Designing a small binder for replication factor A protein 3

How can a small protein grip a surface that is oily in one place and charged in the next? This site on replication factor A protein 3, from Prymnesiales, offers both: nonpolar side chains that favor burial, and polar groups that need partners once water is displaced.

The target sequence: MSLPTARITAQHLQTGQFNGRLVRAVGKLVNEDGNIATLQLAGEGPTASIHCPGGTSEFSGMSGKGYYEIVGTLNHDGTIAQMQTVFMGENFDLNMYAEMVTLTHQFPDLF

The starting binder, 77 residues long: MPEDIKVNAPDDAKVLAKKEKDGVKIAIIRDDDDKTSFFLRTAPLNSTTTVTLTDGEKVTVTVTKVGDEIIVDIKLA

Co-folded model of the target and the binder:
């Protein structure tokens, strides 16, 4: 089975709608420790814990600064198992991203 | 109504357009190489604006009202 990668916001972490699915999200790095990166995703809601089996060295020095796009599997406990990470810079408009994600969900035939 | 808006865009860009009171809300989304690049704004009817996506690429957005239709033209620089 091949499902499209759903773009989500922090609010979607709480709904259960995307549990078990491959998701794509953007957030600001809050902290990293060991194999876990904590991101404040776009939108209103809880932080996301990103489980990074390869470690968190790509986040080094960016706590409180860097924005990252994460592709991974959303677990039923609300964590994301990292598959891919892209650095989005230090000046990323999370509010515009959240609005874009909301709009994409209003057009399900296209996304 | 979605059929009231016609969108012309490059094949590698996904464009969402939604009619609003003060114009058209336009989202331009490209995710080449698994990196999302996007821009979103409300554009006035009968306007042309050059905008910059989050990856630095510039696009020209033209919104034209022709009779009962709204035409959104997206053109890469």

The binder's strands lie against a target helix bearing M96, M100 and L103, while a binder loop reaches the target's R7, R24 and E69. All structures and changes in binding here come from computation, not measurement. Each round alters the baseline, the best design up to that point.

Round 1. Does D31Q make the binder attach better? Prediction: no, it attaches less well. The binder's loop residue D31 forms a salt bridge with target R7, which neutral glutamine cannot reproduce. Lost charge may matter, but the variant has no reliably modelled position, so its contacts cannot be read.

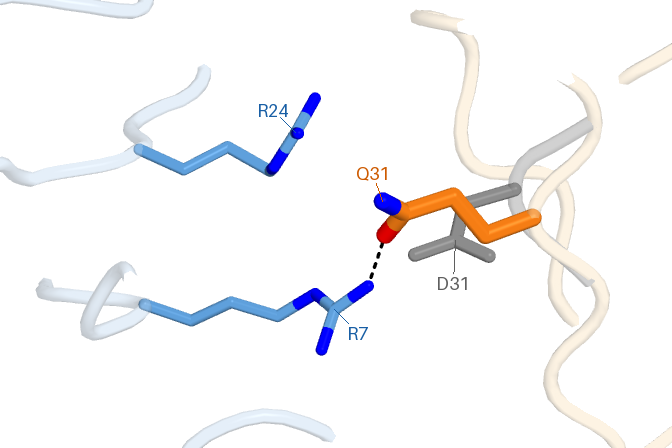
D31Q near target R7 and R24, with the old side chain gray, the new one orange and target residues blue. Each close-up shows one of several predicted models, with close polar atoms joined by dashes; the description keeps to bonds found in a majority of the models.

Round 2. Would the L16M variant outcompete the baseline? Prediction: plausibly not; they look evenly matched. On the binder's second strand, leucine rests against target L103, T104, F107, L110 and F111. Flexible methionine keeps L103, F107 and F111, while binder K18 loses its hydrogen bond to target Q106. The starting design stays.

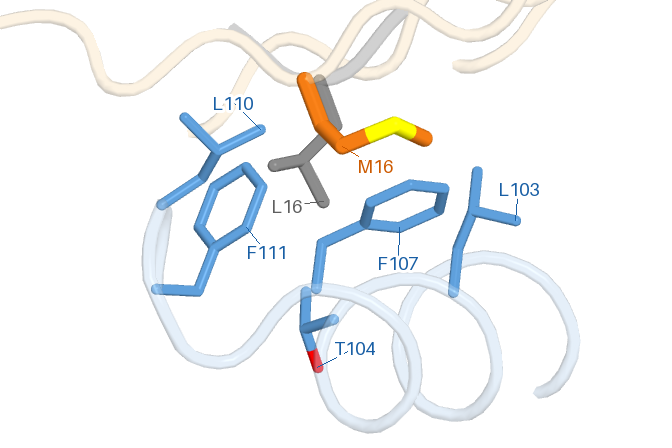
L16M beside target L103, T104, F107, L110 and F111.

Round 3. Does L16F+K18Y+D31E+K35A make the association less stable? Prediction: yes, far less stable. Aromatic rings replace the binder's strand residues facing target L103, its acid facing target R7 lengthens, and its lysine against target V86 and M88 is cut short. No dependable arrangement emerges, and no single substitution can be blamed.

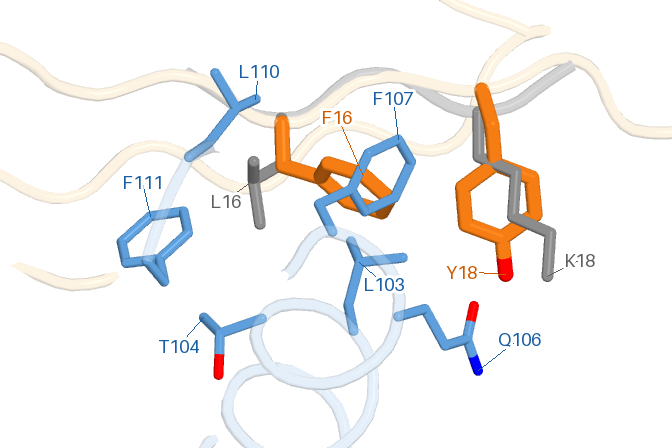
L16F and K18Y laid onto the baseline's pose, near target L103, Q106, F107 and F111.

Round 4. Does the binder attach better after L40T? Prediction: no, about as before. Threonine, on the fourth strand, touches target E99 and M100 as leucine does, and binder F39 gains contact with target M96. A smaller branched side chain seems adequate, but the baseline is unchanged.

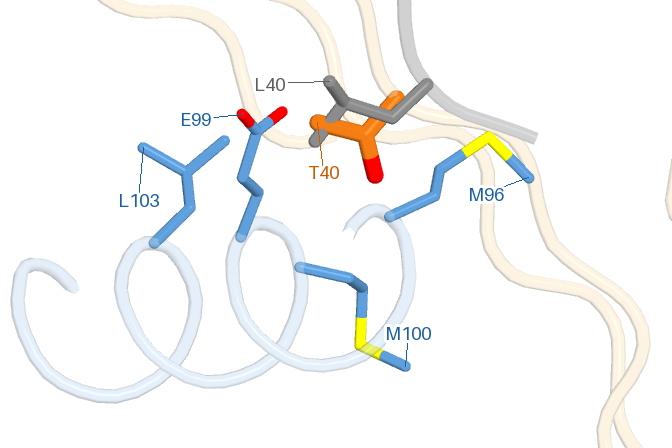
L40T facing target M96, E99, M100 and L103.

Round 5. Would the L16A variant outcompete the baseline? Prediction: yes, plausibly by a wide margin. Alanine gives up target T104 and L110 but still meets L103, F107 and F111, and binder F39 picks up target M96. A methyl group may let the strand settle more comfortably against these bulky residues. L16A enters the baseline.

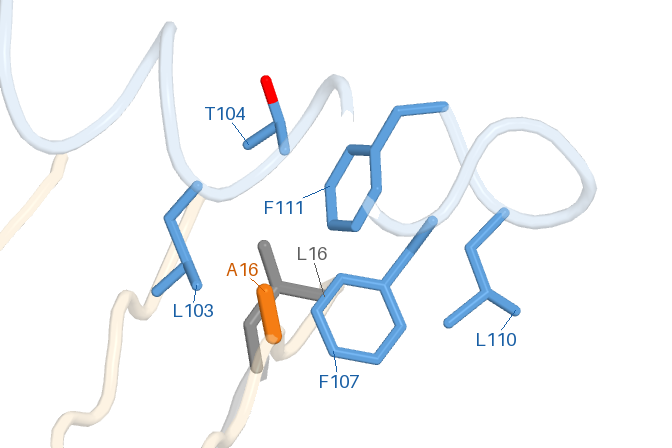
L16A beside target L103, T104, F107, L110 and F111.

Round 6. Does K18I+I29T+D32A+F38L destabilize the association? Prediction: yes, greatly. In the binder, I18 cannot hydrogen-bond to target Q106, T29 brings a hydroxyl beside target M100 and F111, and L38 loses the ring's contact with target M96. Position 32 stays out of contact. Binder T36 also loses a backbone hydrogen bond to target E69. Any of these changes could contribute.

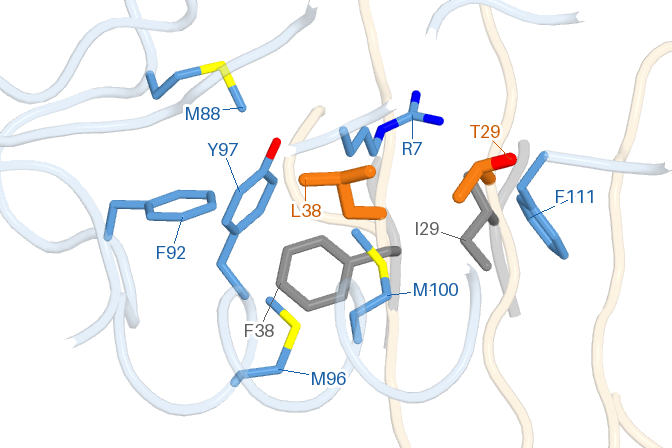
F38L and I29T among target R7, F92, M96, Y97, M100 and F111.

Round 7. Does K35Q improve attachment? Prediction: no, the binder attaches less well. Its loop lysine lies across target V86 and M88, whereas glutamine reaches only V86. Lysine's long hydrocarbon stem probably serves as a nonpolar surface here.

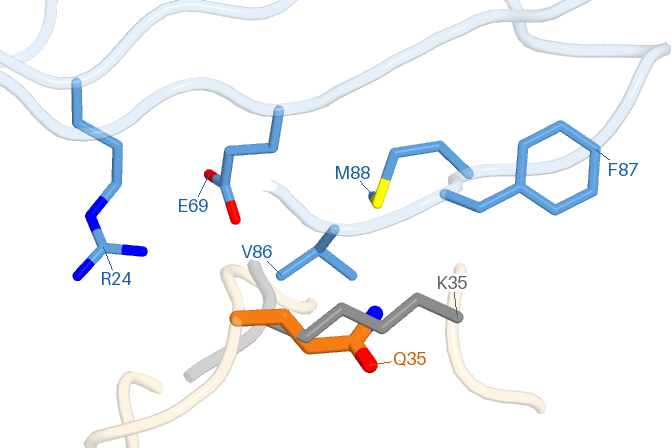
K35Q near target V86, F87 and M88.

Round 8. Would the I29V variant beat the baseline in competition for the target? Prediction: yes, plausibly it would. Valine, on the third strand, retains isoleucine's partners, target M100 and F111. The contacts do not explain the gain, though one less carbon may ease the fit. I29V is carried forward.

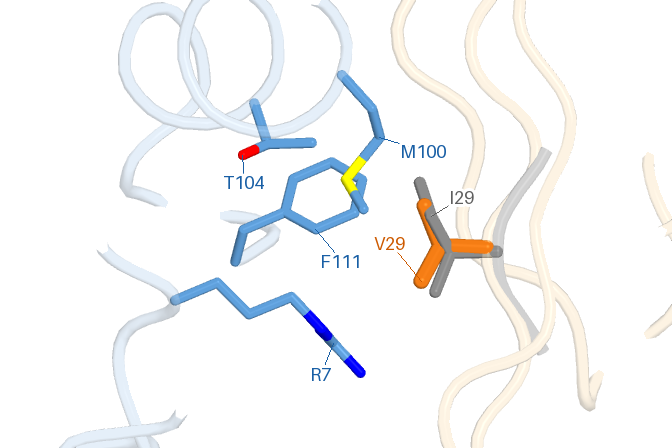
I29V near target R7, M100, T104 and F111.

Round 9. Does K35Y make the association less stable? Prediction: yes, much less. Tyrosine keeps target V86 but misses M88, and a salt bridge that binder D31 makes with target R24 in this baseline disappears. A rigid ring seems a poor replacement for a flexible, charged chain.

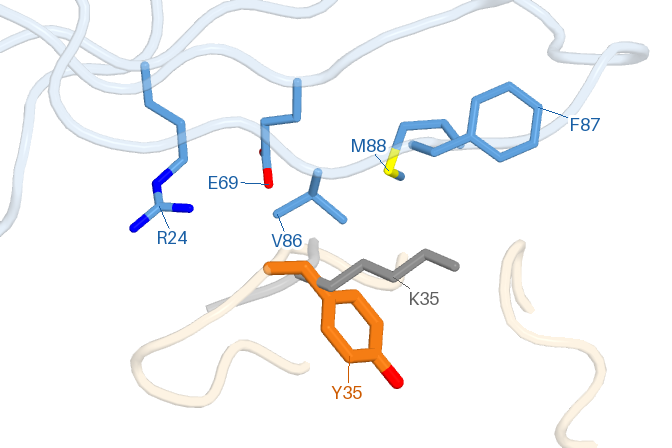
K35Y near target R24, V86 and M88.

Round 10. Does the binder attach better with A16F? Prediction: no, far less well. Phenylalanine meets the same target residues as alanine, L103, F107 and F111, but binder K18 loses target L103 and Q106, and binder K35 loses target M88. The ring may prop the surfaces apart.

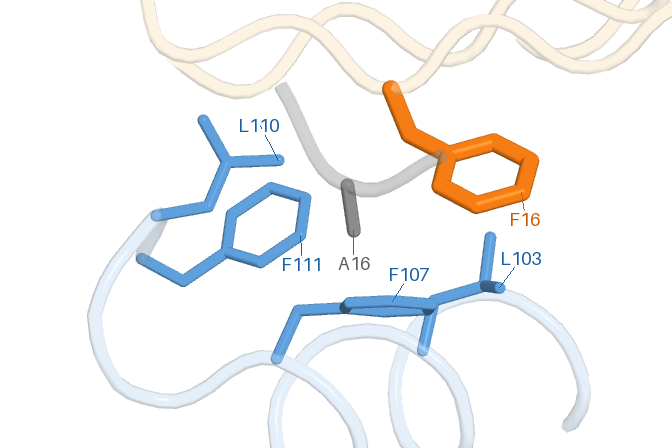
A16F against target L103, F107, L110 and F111.

Round 11. Would the L40S variant outcompete the baseline? Prediction: no, plausibly it would lose heavily. Leucine now spans target M96, E99 and M100; serine holds only M100. Despite new contacts elsewhere, salt bridges from binder K25 to target E99 and binder D31 to target R24 vanish. Given threonine's earlier showing, serine probably offers too little nonpolar surface.

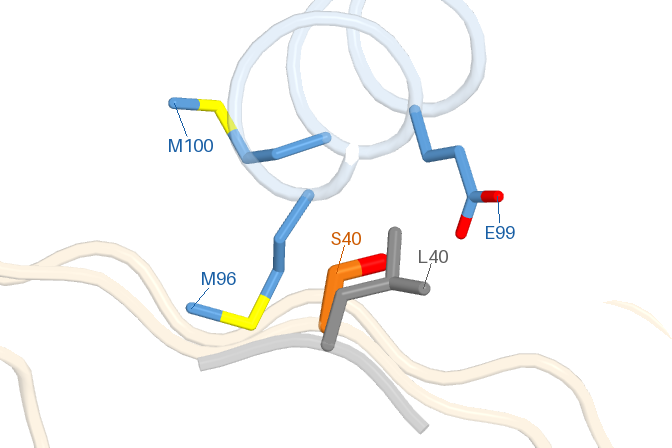
L40S facing target M96, E99 and M100.

Round 12. Does K35V destabilize the complex? Prediction: yes, it becomes less stable. Valine touches target V86 but not M88, and binder D31 again parts from target R24. Nonpolar character alone seems insufficient without lysine's reach or charge.

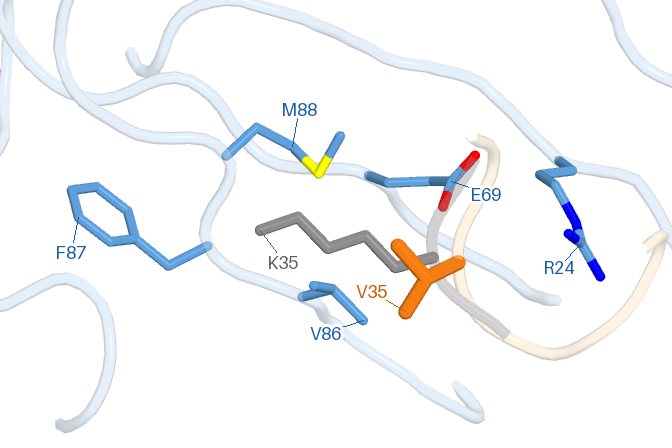
K35V near target R24, V86 and M88.

Round 13. Does A13L+I26T+R30K+D31E make the binder attach better? Prediction: yes, it attaches better. None of the new side chains holds a steady contact: position 26 loses a marginal touch on target L103, and position 31 its salt bridges to target R7 and R24. Binder D33 gains a backbone hydrogen bond to target R24. The cause is unclear, but those bridges appear dispensable here. All four substitutions join the baseline.

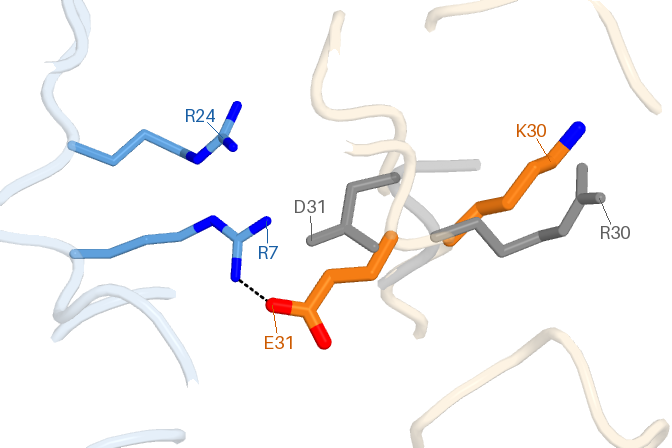
D31E and R30K near target R7 and R24.

Round 14. Would the P2A+A27Q+D32P+D34N variant outcompete the baseline? Prediction: no, plausibly it would fall far behind. Binder Q27 presses against target M100 and L103, which alanine only grazes. Binder N34 hydrogen-bonds to target R24 and Q84, while positions 2 and 32 make no lasting contact. Binder D33 loses target R24, and binder L40 loses target M100. Crowding at 27 is one possible cause.

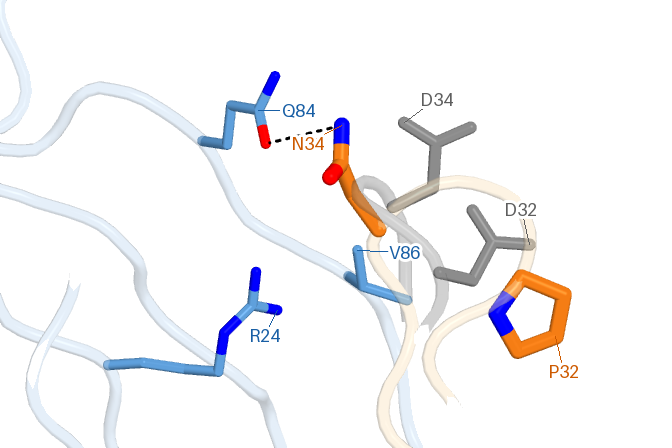
D34N and D32P near target R24, Q84 and V86.

Round 15. Does R41K make the association less stable? Prediction: no, stability is about the same. Neither side chain on this fourth-strand position engages the target, and the charge is conserved. The backbone hydrogen bond to target R24 shifts from binder D33 to D34, and binder L40 loses target M100. The baseline stands.

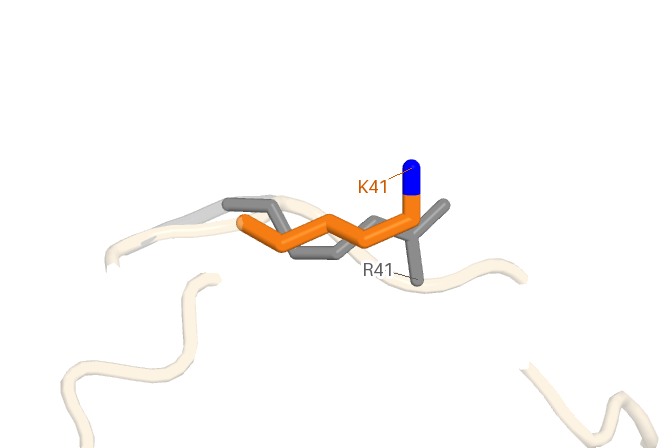
R41K, with no target residue close enough to be drawn.

Round 16. Does A27V improve attachment? Prediction: no, the binder attaches far less well. On the third strand, valine turns alanine's glancing touch into contact with target M100, L103 and F111, but binder A16 loses target L103. The added bulk probably acts as a wedge.

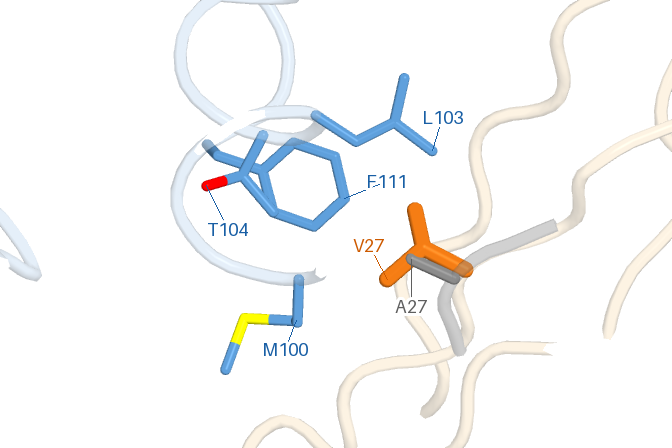
A27V against target M100, L103, T104 and F111.

Round 17. Would the G23S+A27V+D33N+D34G variant outcompete the baseline? Prediction: no, plausibly it would lose. Binder V27 repeats its contacts, and binder A16 again loses target L103. Binder S23 stays clear of the target and N33 merely brushes target Q84. Binder G34 takes over the backbone hydrogen bond to target R24, which also forms a salt bridge with binder E31. The other substitutions may soften valine's cost, but their effects cannot be separated.

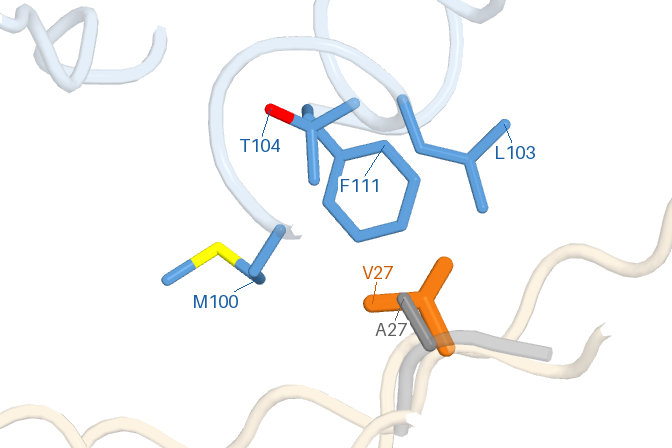
A27V in this variant, beside target M100, L103, T104 and F111.

The best design is the baseline from round 13, carrying A13L+L16A+I26T+I29V+R30K+D31E. It is predicted to bind far better than the start, with a confidently modelled interface.

Its sequence: MPEDIKVNAPDDLKVAAKKEKDGVKTAIVKEDDDKTSFFLRTAPLNSTTTVTLTDGEKVTVTVTKVGDEIIVDIKLA

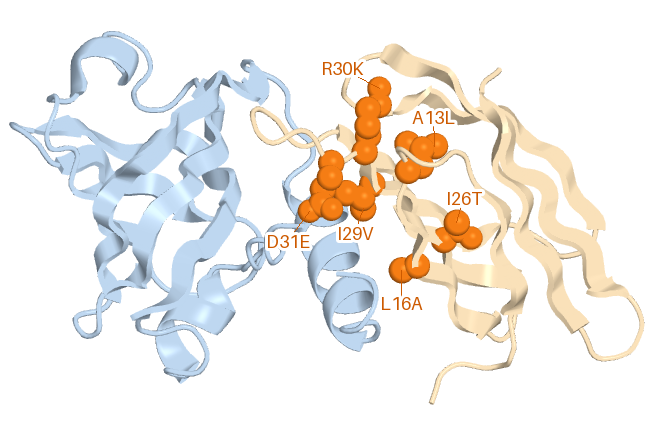
The final complex, target pale blue and binder pale orange, with side chains that differ from the start as orange spheres.

What does this target want? Against its M100, L103, F107 and F111, the predictions favor compact nonpolar binder residues: alanine at 16 and 27, and valine at 29. Binder position 40 seems to need some nonpolar bulk, with leucine retained and threonine tolerated. At 35, lysine, reaching target V86 and M88, is favored over glutamine, valine and tyrosine.

Other binder contacts persist without being tested alone: F38 among target F92, M96, Y97 and M100, K18 with target Q106, K25 with target E99, and T36 with target R7 and E69. The predictions argue against a ring at 16, extra bulk at 27, serine at 40 and glutamine at 31. On this surface, they favor a close fit over simply adding contacts.